A leucine on a loop of the bacterial enamine deaminase RidA sits in the middle of the site where a 64-residue minibinder is modelled. Every structure and binding outcome here comes from prediction, and none from measurement.

Target sequence: MKAIYLPDQPRPKGHYAPAMVHNNTVYVSGQLPVDKQGAIQLGTLEEQTELCLRNMEAVLKASGSDLQHVLKTTIYISDITYWPSVNEVYARIMGDHRPARAIVPAGPLHYGCLVEIECIAALSGN

Starting binder: QSLEEKFAAKGFSEEETAYAFDLYESSGGNFLIAPMDEKLDAKGLSQSEKQRAYQALNFLKNNQ

Predicted complex (target, then binder):
Amino acid sequence: MKAIYLPDQPRPKGHYAPAMVHNNTVYVSGQLPVDKQGAIQLGTLEEQTELCLRNMEAVLKASGSDLQHVLKTTIYISDITYWPSVNEVYARIMGDHRPARAIVPAGPLHYGCLVEIECIAALSGN
Amino acid sequence: QSLEEKFAAKGFSEEETAYAFDLYESSGGNFLIAPMDEKLDAKGLSQSEKQRAYQALNFLKNNQ
């Protein structure tokens, strides 16, 4: 099994890797709406959701995968009332690809973020 | 309704509100986690207190 780190970013300070790869499967850690410089995106719910998904996409690509190979997505929201807006942004970005999914009201998220997204994906083949 | 009243209505203490204003002003609009964490750690905040400060900061940013 192999831990995946992004080459343009420092390693996480927490006790986790951005992703683990084993048996042609990628396990992506929860993504917060934090930019490449390590700044929290304190924007709208929609902006935070999109940044989480773009951060997830970057980790997938570094792992030899992409959004089209996602098998399962889990979305954590700090308040159940965010569900419709998060769903709309997610659907727009994932397009025709419809992996298994859960959206979970989790209470307060780290750094006051409104949304956090993790996934499991297959490696992209030829 | 004043910004302070909005904070109180959401259940933020005066202290949590003050941390949010301090972080907002010192960041210059660039909310880098590492410097903000260091600032809050230097004030002796626990992990839960830091998370409350970050929630207040998010509220401040979105309510101007």

That leucine is the target's Leu42, which lies against the binder's loop residue Phe31 and against Leu57, Asn58 and Lys61 of its fourth helix. Nearby, the binder's Ile33 and Tyr54 meet the target's Ile40 and Tyr111. Each candidate carries substitutions in the binder and is compared with the working design, the best so far.

## Candidate 1

What's the verdict on D37N+K61V? Favourable: predicted binding improves. Binder residue 37 only grazes the target's Tyr111, before and after. Val61 rests on the target's Leu42 as lysine did, and the binder's Asn62 gains a hydrogen bond to that leucine's backbone. A compact, uncharged side chain plausibly suits this hydrophobic spot, though neither substitution is tested alone. This becomes the working design.

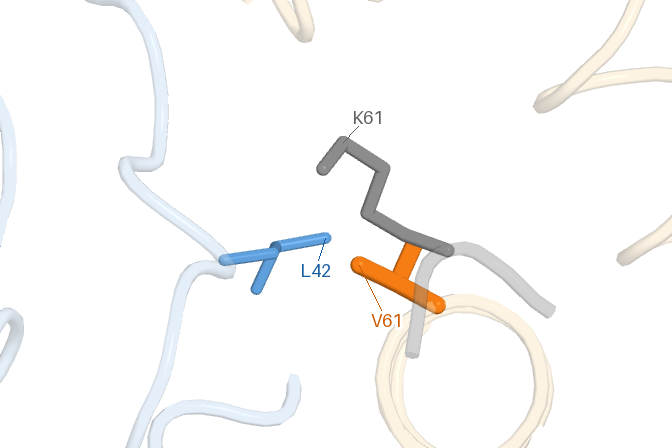
K61V beside the target's Leu42, with the old side chain gray, the new one orange and target residues blue. Dashes in these pictures mark polar contacts in a single prediction; a bond that most other predictions lack is treated as absent in the text.

## Candidate 2

Would L32K+L57A likely compromise the binder's hold? Yes, severely: the prediction yields no reliable bound arrangement. The binder's Leu32 had lain against the target's Gln37 and Ala39, and Leu57 against its Leu42. Adding a charge at one position and shortening the other probably removes useful hydrophobic cover. Both leucines stay.

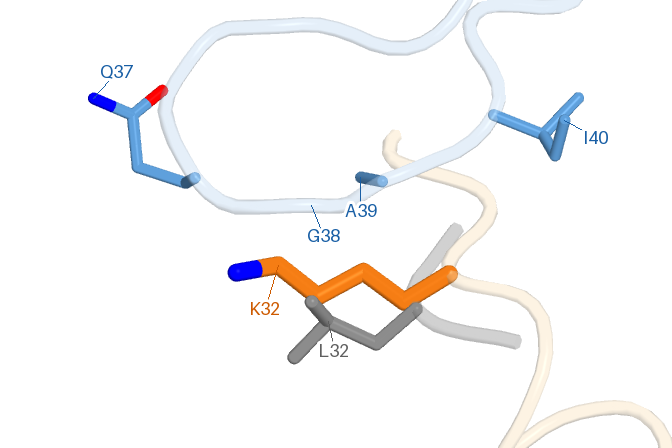
L32K near the target's Gln37, Gly38, Ala39 and Ile40.

## Candidate 3

Which direction does predicted binding move with I33P+N58Q? Sharply upward. Pro33 stays against the target's Ile40 and Tyr111, giving up isoleucine's contact with Val34 and backbone hydrogen bond to Gly38. Gln58 keeps asparagine's contacts with the target's Leu42 and Leu114, adds Gly112, and hydrogen-bonds to Gln48 and the Leu42 backbone. The binder's Gln51 also shifts from the target's His110 toward Pro108 and Leu109.

Glutamine's extra carbon may bring its amide within reach of new partners, while proline may stiffen the start of the third helix. The credit cannot be divided, and both join the working design.

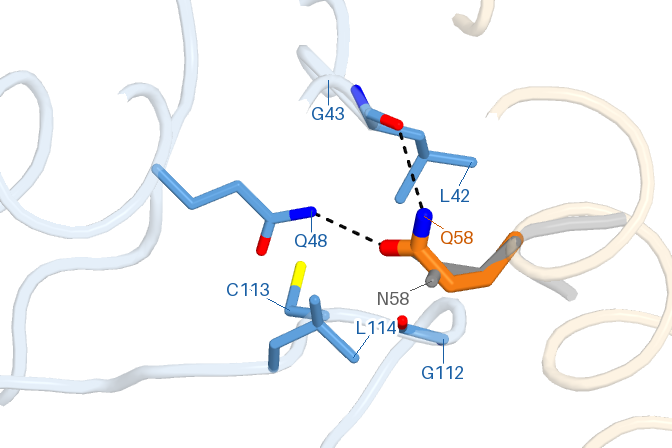
N58Q among the target's Leu42, Gln48, Gly112 and Leu114.

## Candidate 4

Briefly, what does L32A+L57K do to predicted binding? It impairs it badly, leaving no trustworthy placement of the binder. Alanine offers the target's Ala39 less surface than leucine did, and lysine brings a charge to where Leu57 met the target's Leu42. Either could be responsible, and neither is kept.

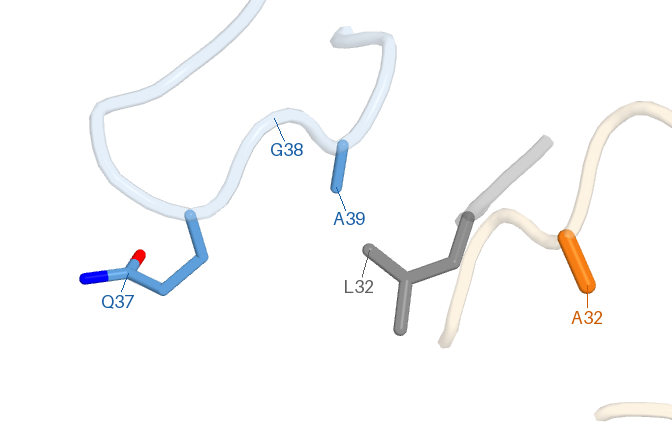
L32A beside the target's Gln37, Gly38 and Ala39.

## Candidate 5

How does E15K+T17I fare? It is neutral, with predicted binding about the same. Both positions lie on the binder's second helix and make no lasting contact with the target in either form. The binder's Asn62 picks up a hydrogen bond to the target's Leu42 backbone, without evident benefit. The working design stands.

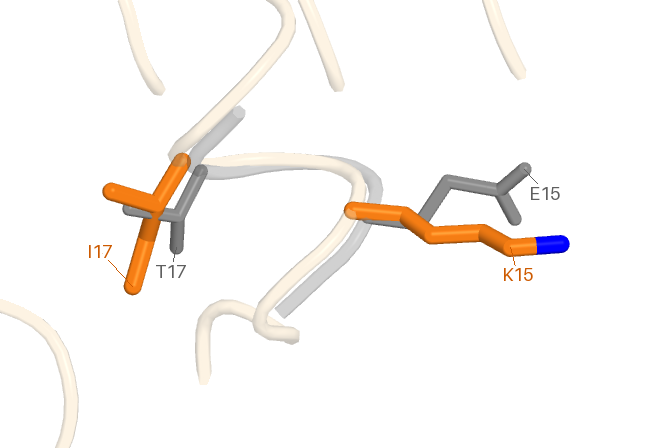
E15K+T17I, with no target residue close enough to draw.

## Candidate 6

Would L32H+L57W be expected to loosen the hold? Yes, greatly, and the binder's position becomes uncertain. Rigid rings may fit poorly where the leucines met the target's Ala39 and Leu42. Since these two binder positions always change together, it is unclear which is the more sensitive. The pair is set aside.

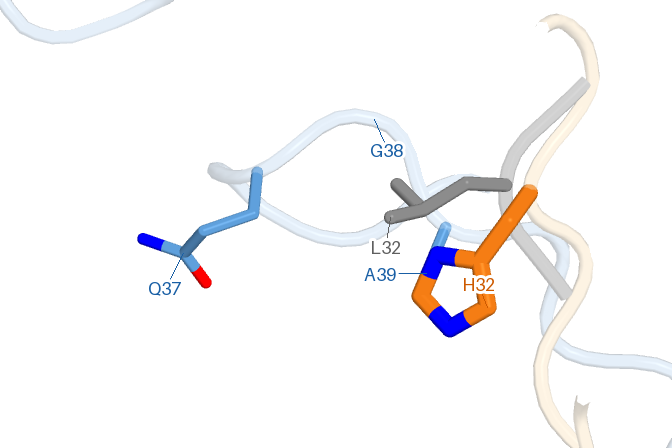
L32H, laid onto the working design's pose, near the target's Gln37, Gly38 and Ala39.

## Candidate 7

Which way does M36A+Q55M move predicted binding? Nowhere much. Binder residue 36 has no stable target partner, and Met55 lies against the target's Pro108 as glutamine did. The binder's loop gains contacts with the target's Ile40, Gln41 and Leu42, while its Gln58 and Asn62 lose hydrogen bonds to the target's backbone. These shifts may cancel out. Neither substitution is carried forward.

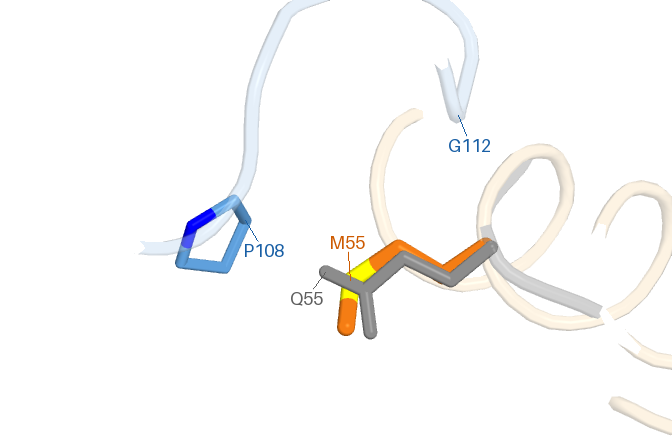
Q55M near the target's Pro108 and Gly112.

## Candidate 8

In short, what does N37D+Q47E do? It improves predicted binding. The restored Asp37 hydrogen-bonds to the target's Tyr111, which asparagine only brushed, and Glu47 comes lightly against the target's His110. The binder's Gln51 leaves the target's Pro108 and Leu109 to hydrogen-bond with His110 and the Tyr111 backbone.

Carboxylates are good hydrogen-bond acceptors, which may suit this polar edge. Yet Asp37 made no such bond in the starting binder, so its surroundings seem to matter. Both substitutions enter the working design.

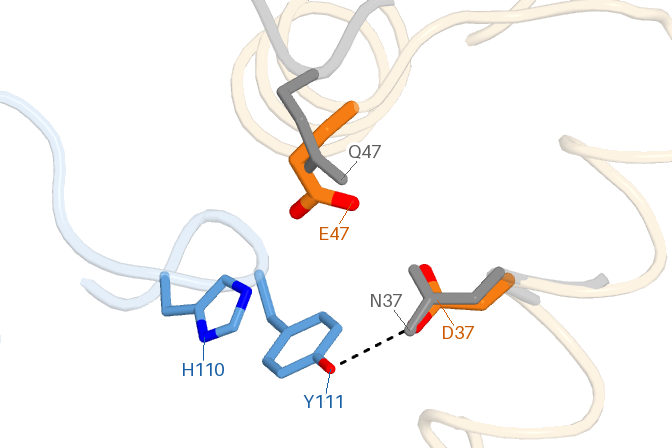
N37D+Q47E beside the target's His110 and Tyr111.

## Candidate 9

What's the verdict on G29D+Y54D? Strongly unfavourable, with no dependable complex predicted. The binder's Gly29 had made a backbone hydrogen bond with the target's Leu42, and its Tyr54 had rested on the target's Tyr111. Aspartate may restrict the loop at the first position and cannot supply an aromatic face at the second. Both are dropped.

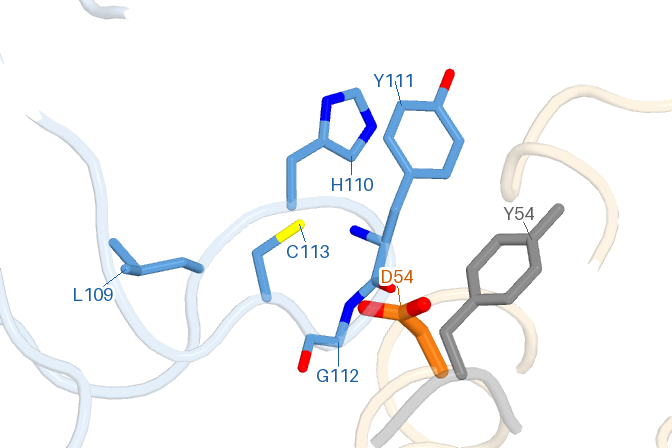
Y54D, laid onto the working design's pose, near the target's His110, Tyr111 and Gly112.

## Candidate 10

Is E38A+Q55M likely to weaken the hold? No, it probably stays about the same. Binder residue 38 does not engage the target as either glutamate or alanine, and Met55 preserves glutamine's contact with the target's Pro108. The working design is unchanged.

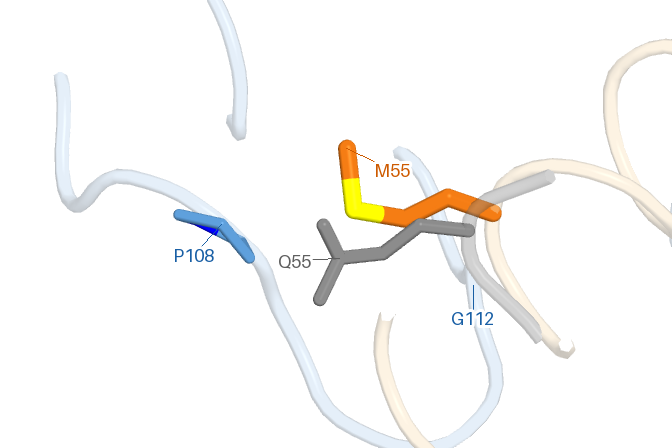
Q55M with the target's Pro108 and Gly112.

## Candidate 11

Where does predicted binding go with E15K+Q55M? It stays roughly flat. Binder residue 15 remains away from the interface, and Met55 again meets the target's Pro108. That contact seems to need only the nonpolar stretch that glutamine and methionine share. Neither substitution is adopted.

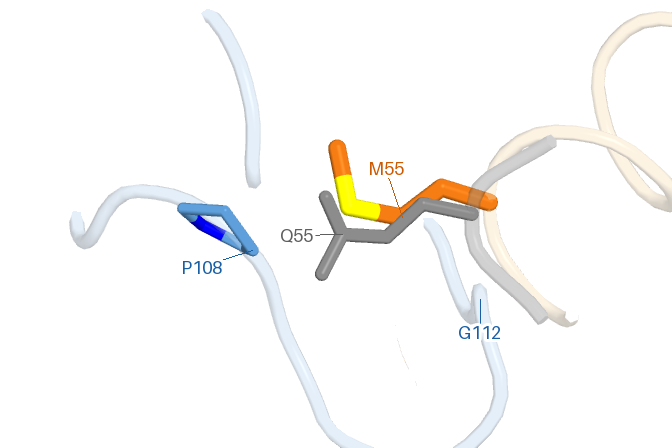
Q55M next to the target's Pro108 and Gly112.

## Candidate 12

Briefly, how does G29D+Y54H affect predicted binding? It impairs it. Asp29 lacks glycine's backbone bond to the target's Leu42. His54 still leans on the target's Tyr111, but the binder's Asp37 loses its hydrogen bond there. The setback is milder than with G29D+Y54D, which differs only at position 54, suggesting that a ring serves better there than aspartate. The working design keeps Gly29 and Tyr54.

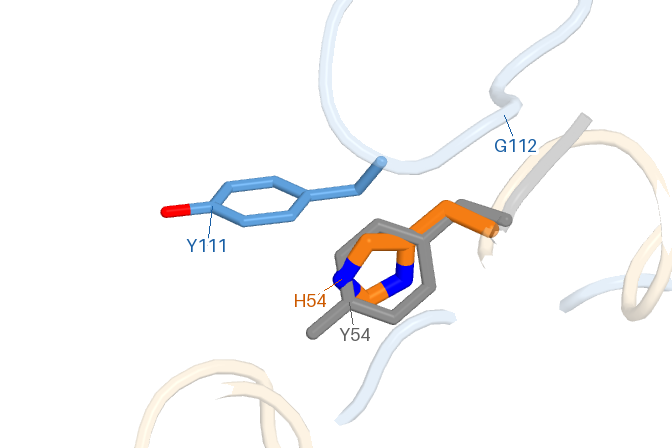
Y54H beside the target's Tyr111 and Gly112.

## Candidate 13

How does Q58N+N62Q turn out? Very unfavourably, with much weaker predicted binding. Asn58 still touches the target's Leu42 and Gly112 but loses Leu114 and the hydrogen bond to Gln48. Gln62 bonds to the backbone of the target's Leu42 and Gly43, where asparagine had only skimmed Gly43 and Leu114, but that does not rescue the pair. Together with candidate 3, this suggests that glutamine's reach matters at position 58. Neither substitution is retained.

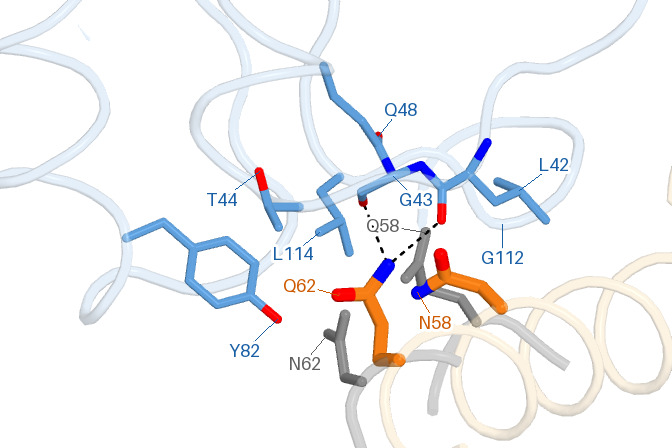
Q58N+N62Q near the target's Leu42, Gly43, Gln48, Gly112 and Leu114.

## Candidate 14

Would P33L+E47L likely compromise the hold? Yes, it is expected to weaken. Leu33 keeps the target's Ile40 and Tyr111 and recovers the Val34 and Gly38 contacts that isoleucine once made, while Leu47 loses touch with the target's His110. Elsewhere, the binder's Asp37 and Gln51 lose hydrogen bonds to the target's Tyr111 and His110, and its Gln55 leaves Pro108. Gains along one loop apparently fail to offset losses along the other, so Pro33 and Glu47 stay.

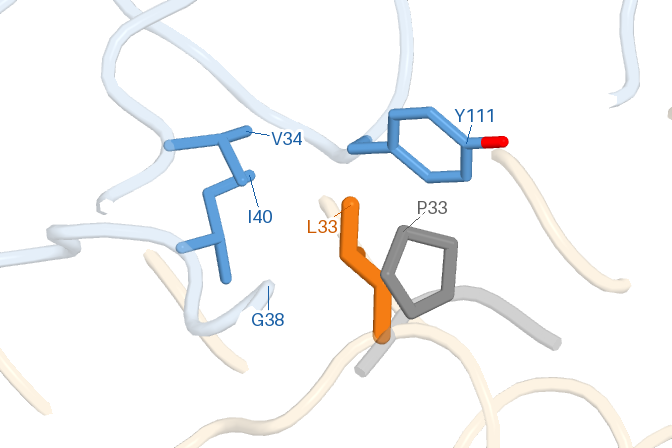
P33L among the target's Val34, Gly38, Ile40 and Tyr111.

## Candidate 15

Which direction does E16D+E38A take predicted binding? Neither way, to any clear degree. These positions on the binder's second and third helices have no persistent target contact before or after, so trimming their side chains probably costs little. The working design stands.

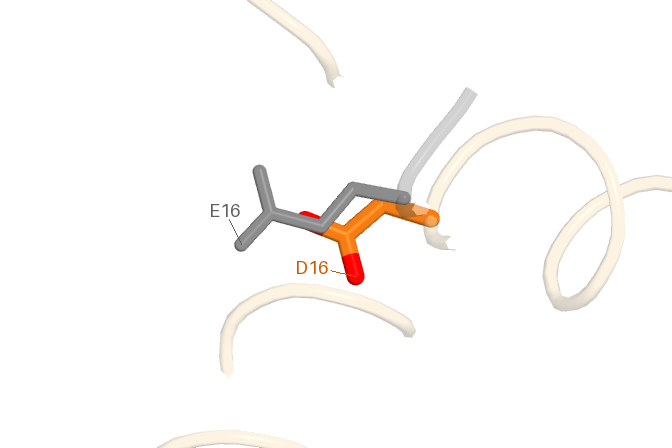
E16D, with no target residue near enough to show.

## Candidate 16

In brief, what does G29Y+F31Y do? It greatly impairs predicted binding. Tyr29 loses glycine's backbone bond to the target's Leu42. Tyr31 keeps phenylalanine's contacts with the target's Ile40 and Leu42, including the backbone bond to Ile40, but loses Tyr111. The loop may not accommodate a side chain at 29, or the added hydroxyl at 31 may suit its hydrophobic surroundings poorly. Both are discarded.

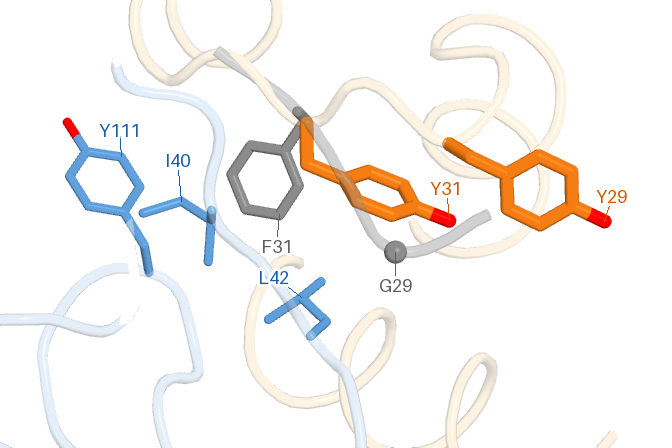
G29Y+F31Y near the target's Ile40, Leu42 and Tyr111.

## Candidate 17

What's the verdict on G29P+F31Y? Strongly unfavourable, with far weaker predicted binding. Pro29 keeps the backbone bond to the target's Leu42, while Tyr31 retains phenylalanine's contacts and adds a hydrogen bond to the target's Tyr111 backbone. The contacts do not explain the decline, though loop strain or the cost of burying a hydroxyl might. Neither substitution is kept.

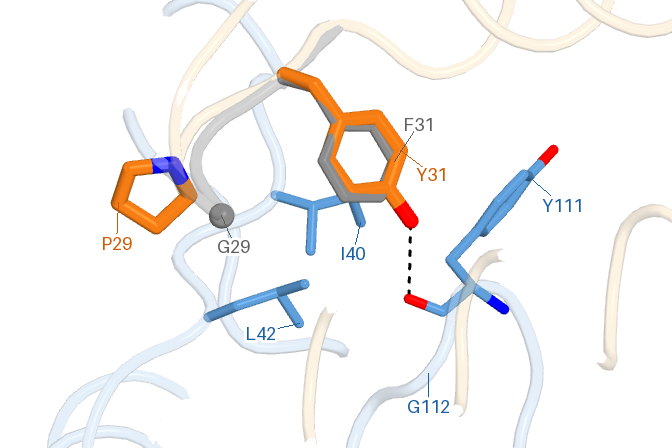
G29P+F31Y near the target's Ile40, Leu42, Tyr111 and Gly112.

## What the target asks of a binder

The best design overall is candidate 8, which differs from the start by I33P+Q47E+N58Q+K61V. It is predicted to bind far better, with a confidently modelled interface.

Final binder: QSLEEKFAAKGFSEEETAYAFDLYESSGGNFLPAPMDEKLDAKGLSESEKQRAYQALQFLVNNQ

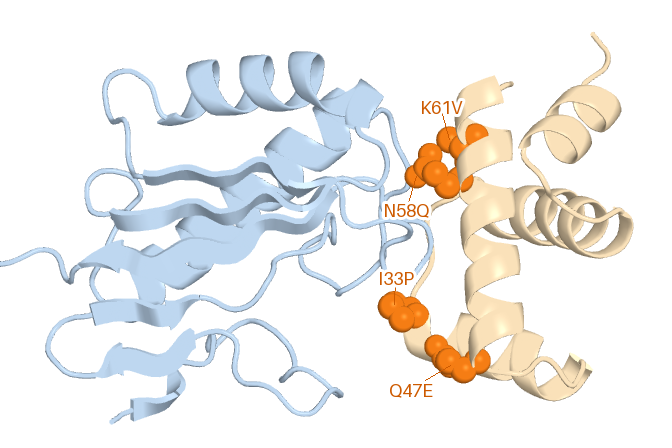
The final complex, with the target pale blue, the binder pale orange and side chains that differ from the start as orange spheres.

The predictions favor hydrophobic cover for the target's Leu42, supplied by the binder's Phe31, Leu57 and Val61, with Gln58 reaching past it to bond with the target's Gln48. They favor a binder loop with Gly29 and Phe31 pairing backbone to backbone with the target's Leu42 and Ile40, followed by Leu32 against the target's Ala39. Around the target's Tyr111 and His110, they favor the binder's Pro33 and aromatic Tyr54 for packing, Asp37 and Gln51 for hydrogen bonds, and Glu47 at the edge.

Binder positions 15, 16, 17, 36 and 38 tolerate the changes tried, and 55 accepts glutamine or methionine. Because substitutions came in pairs, the cautions apply to combinations. The predictions disfavor replacing both Leu32 and Leu57, changing Gly29 along with Phe31 or Tyr54, putting leucines at 33 and 47, and shortening Gln58 while lengthening Asn62, even where a new hydrogen bond appears.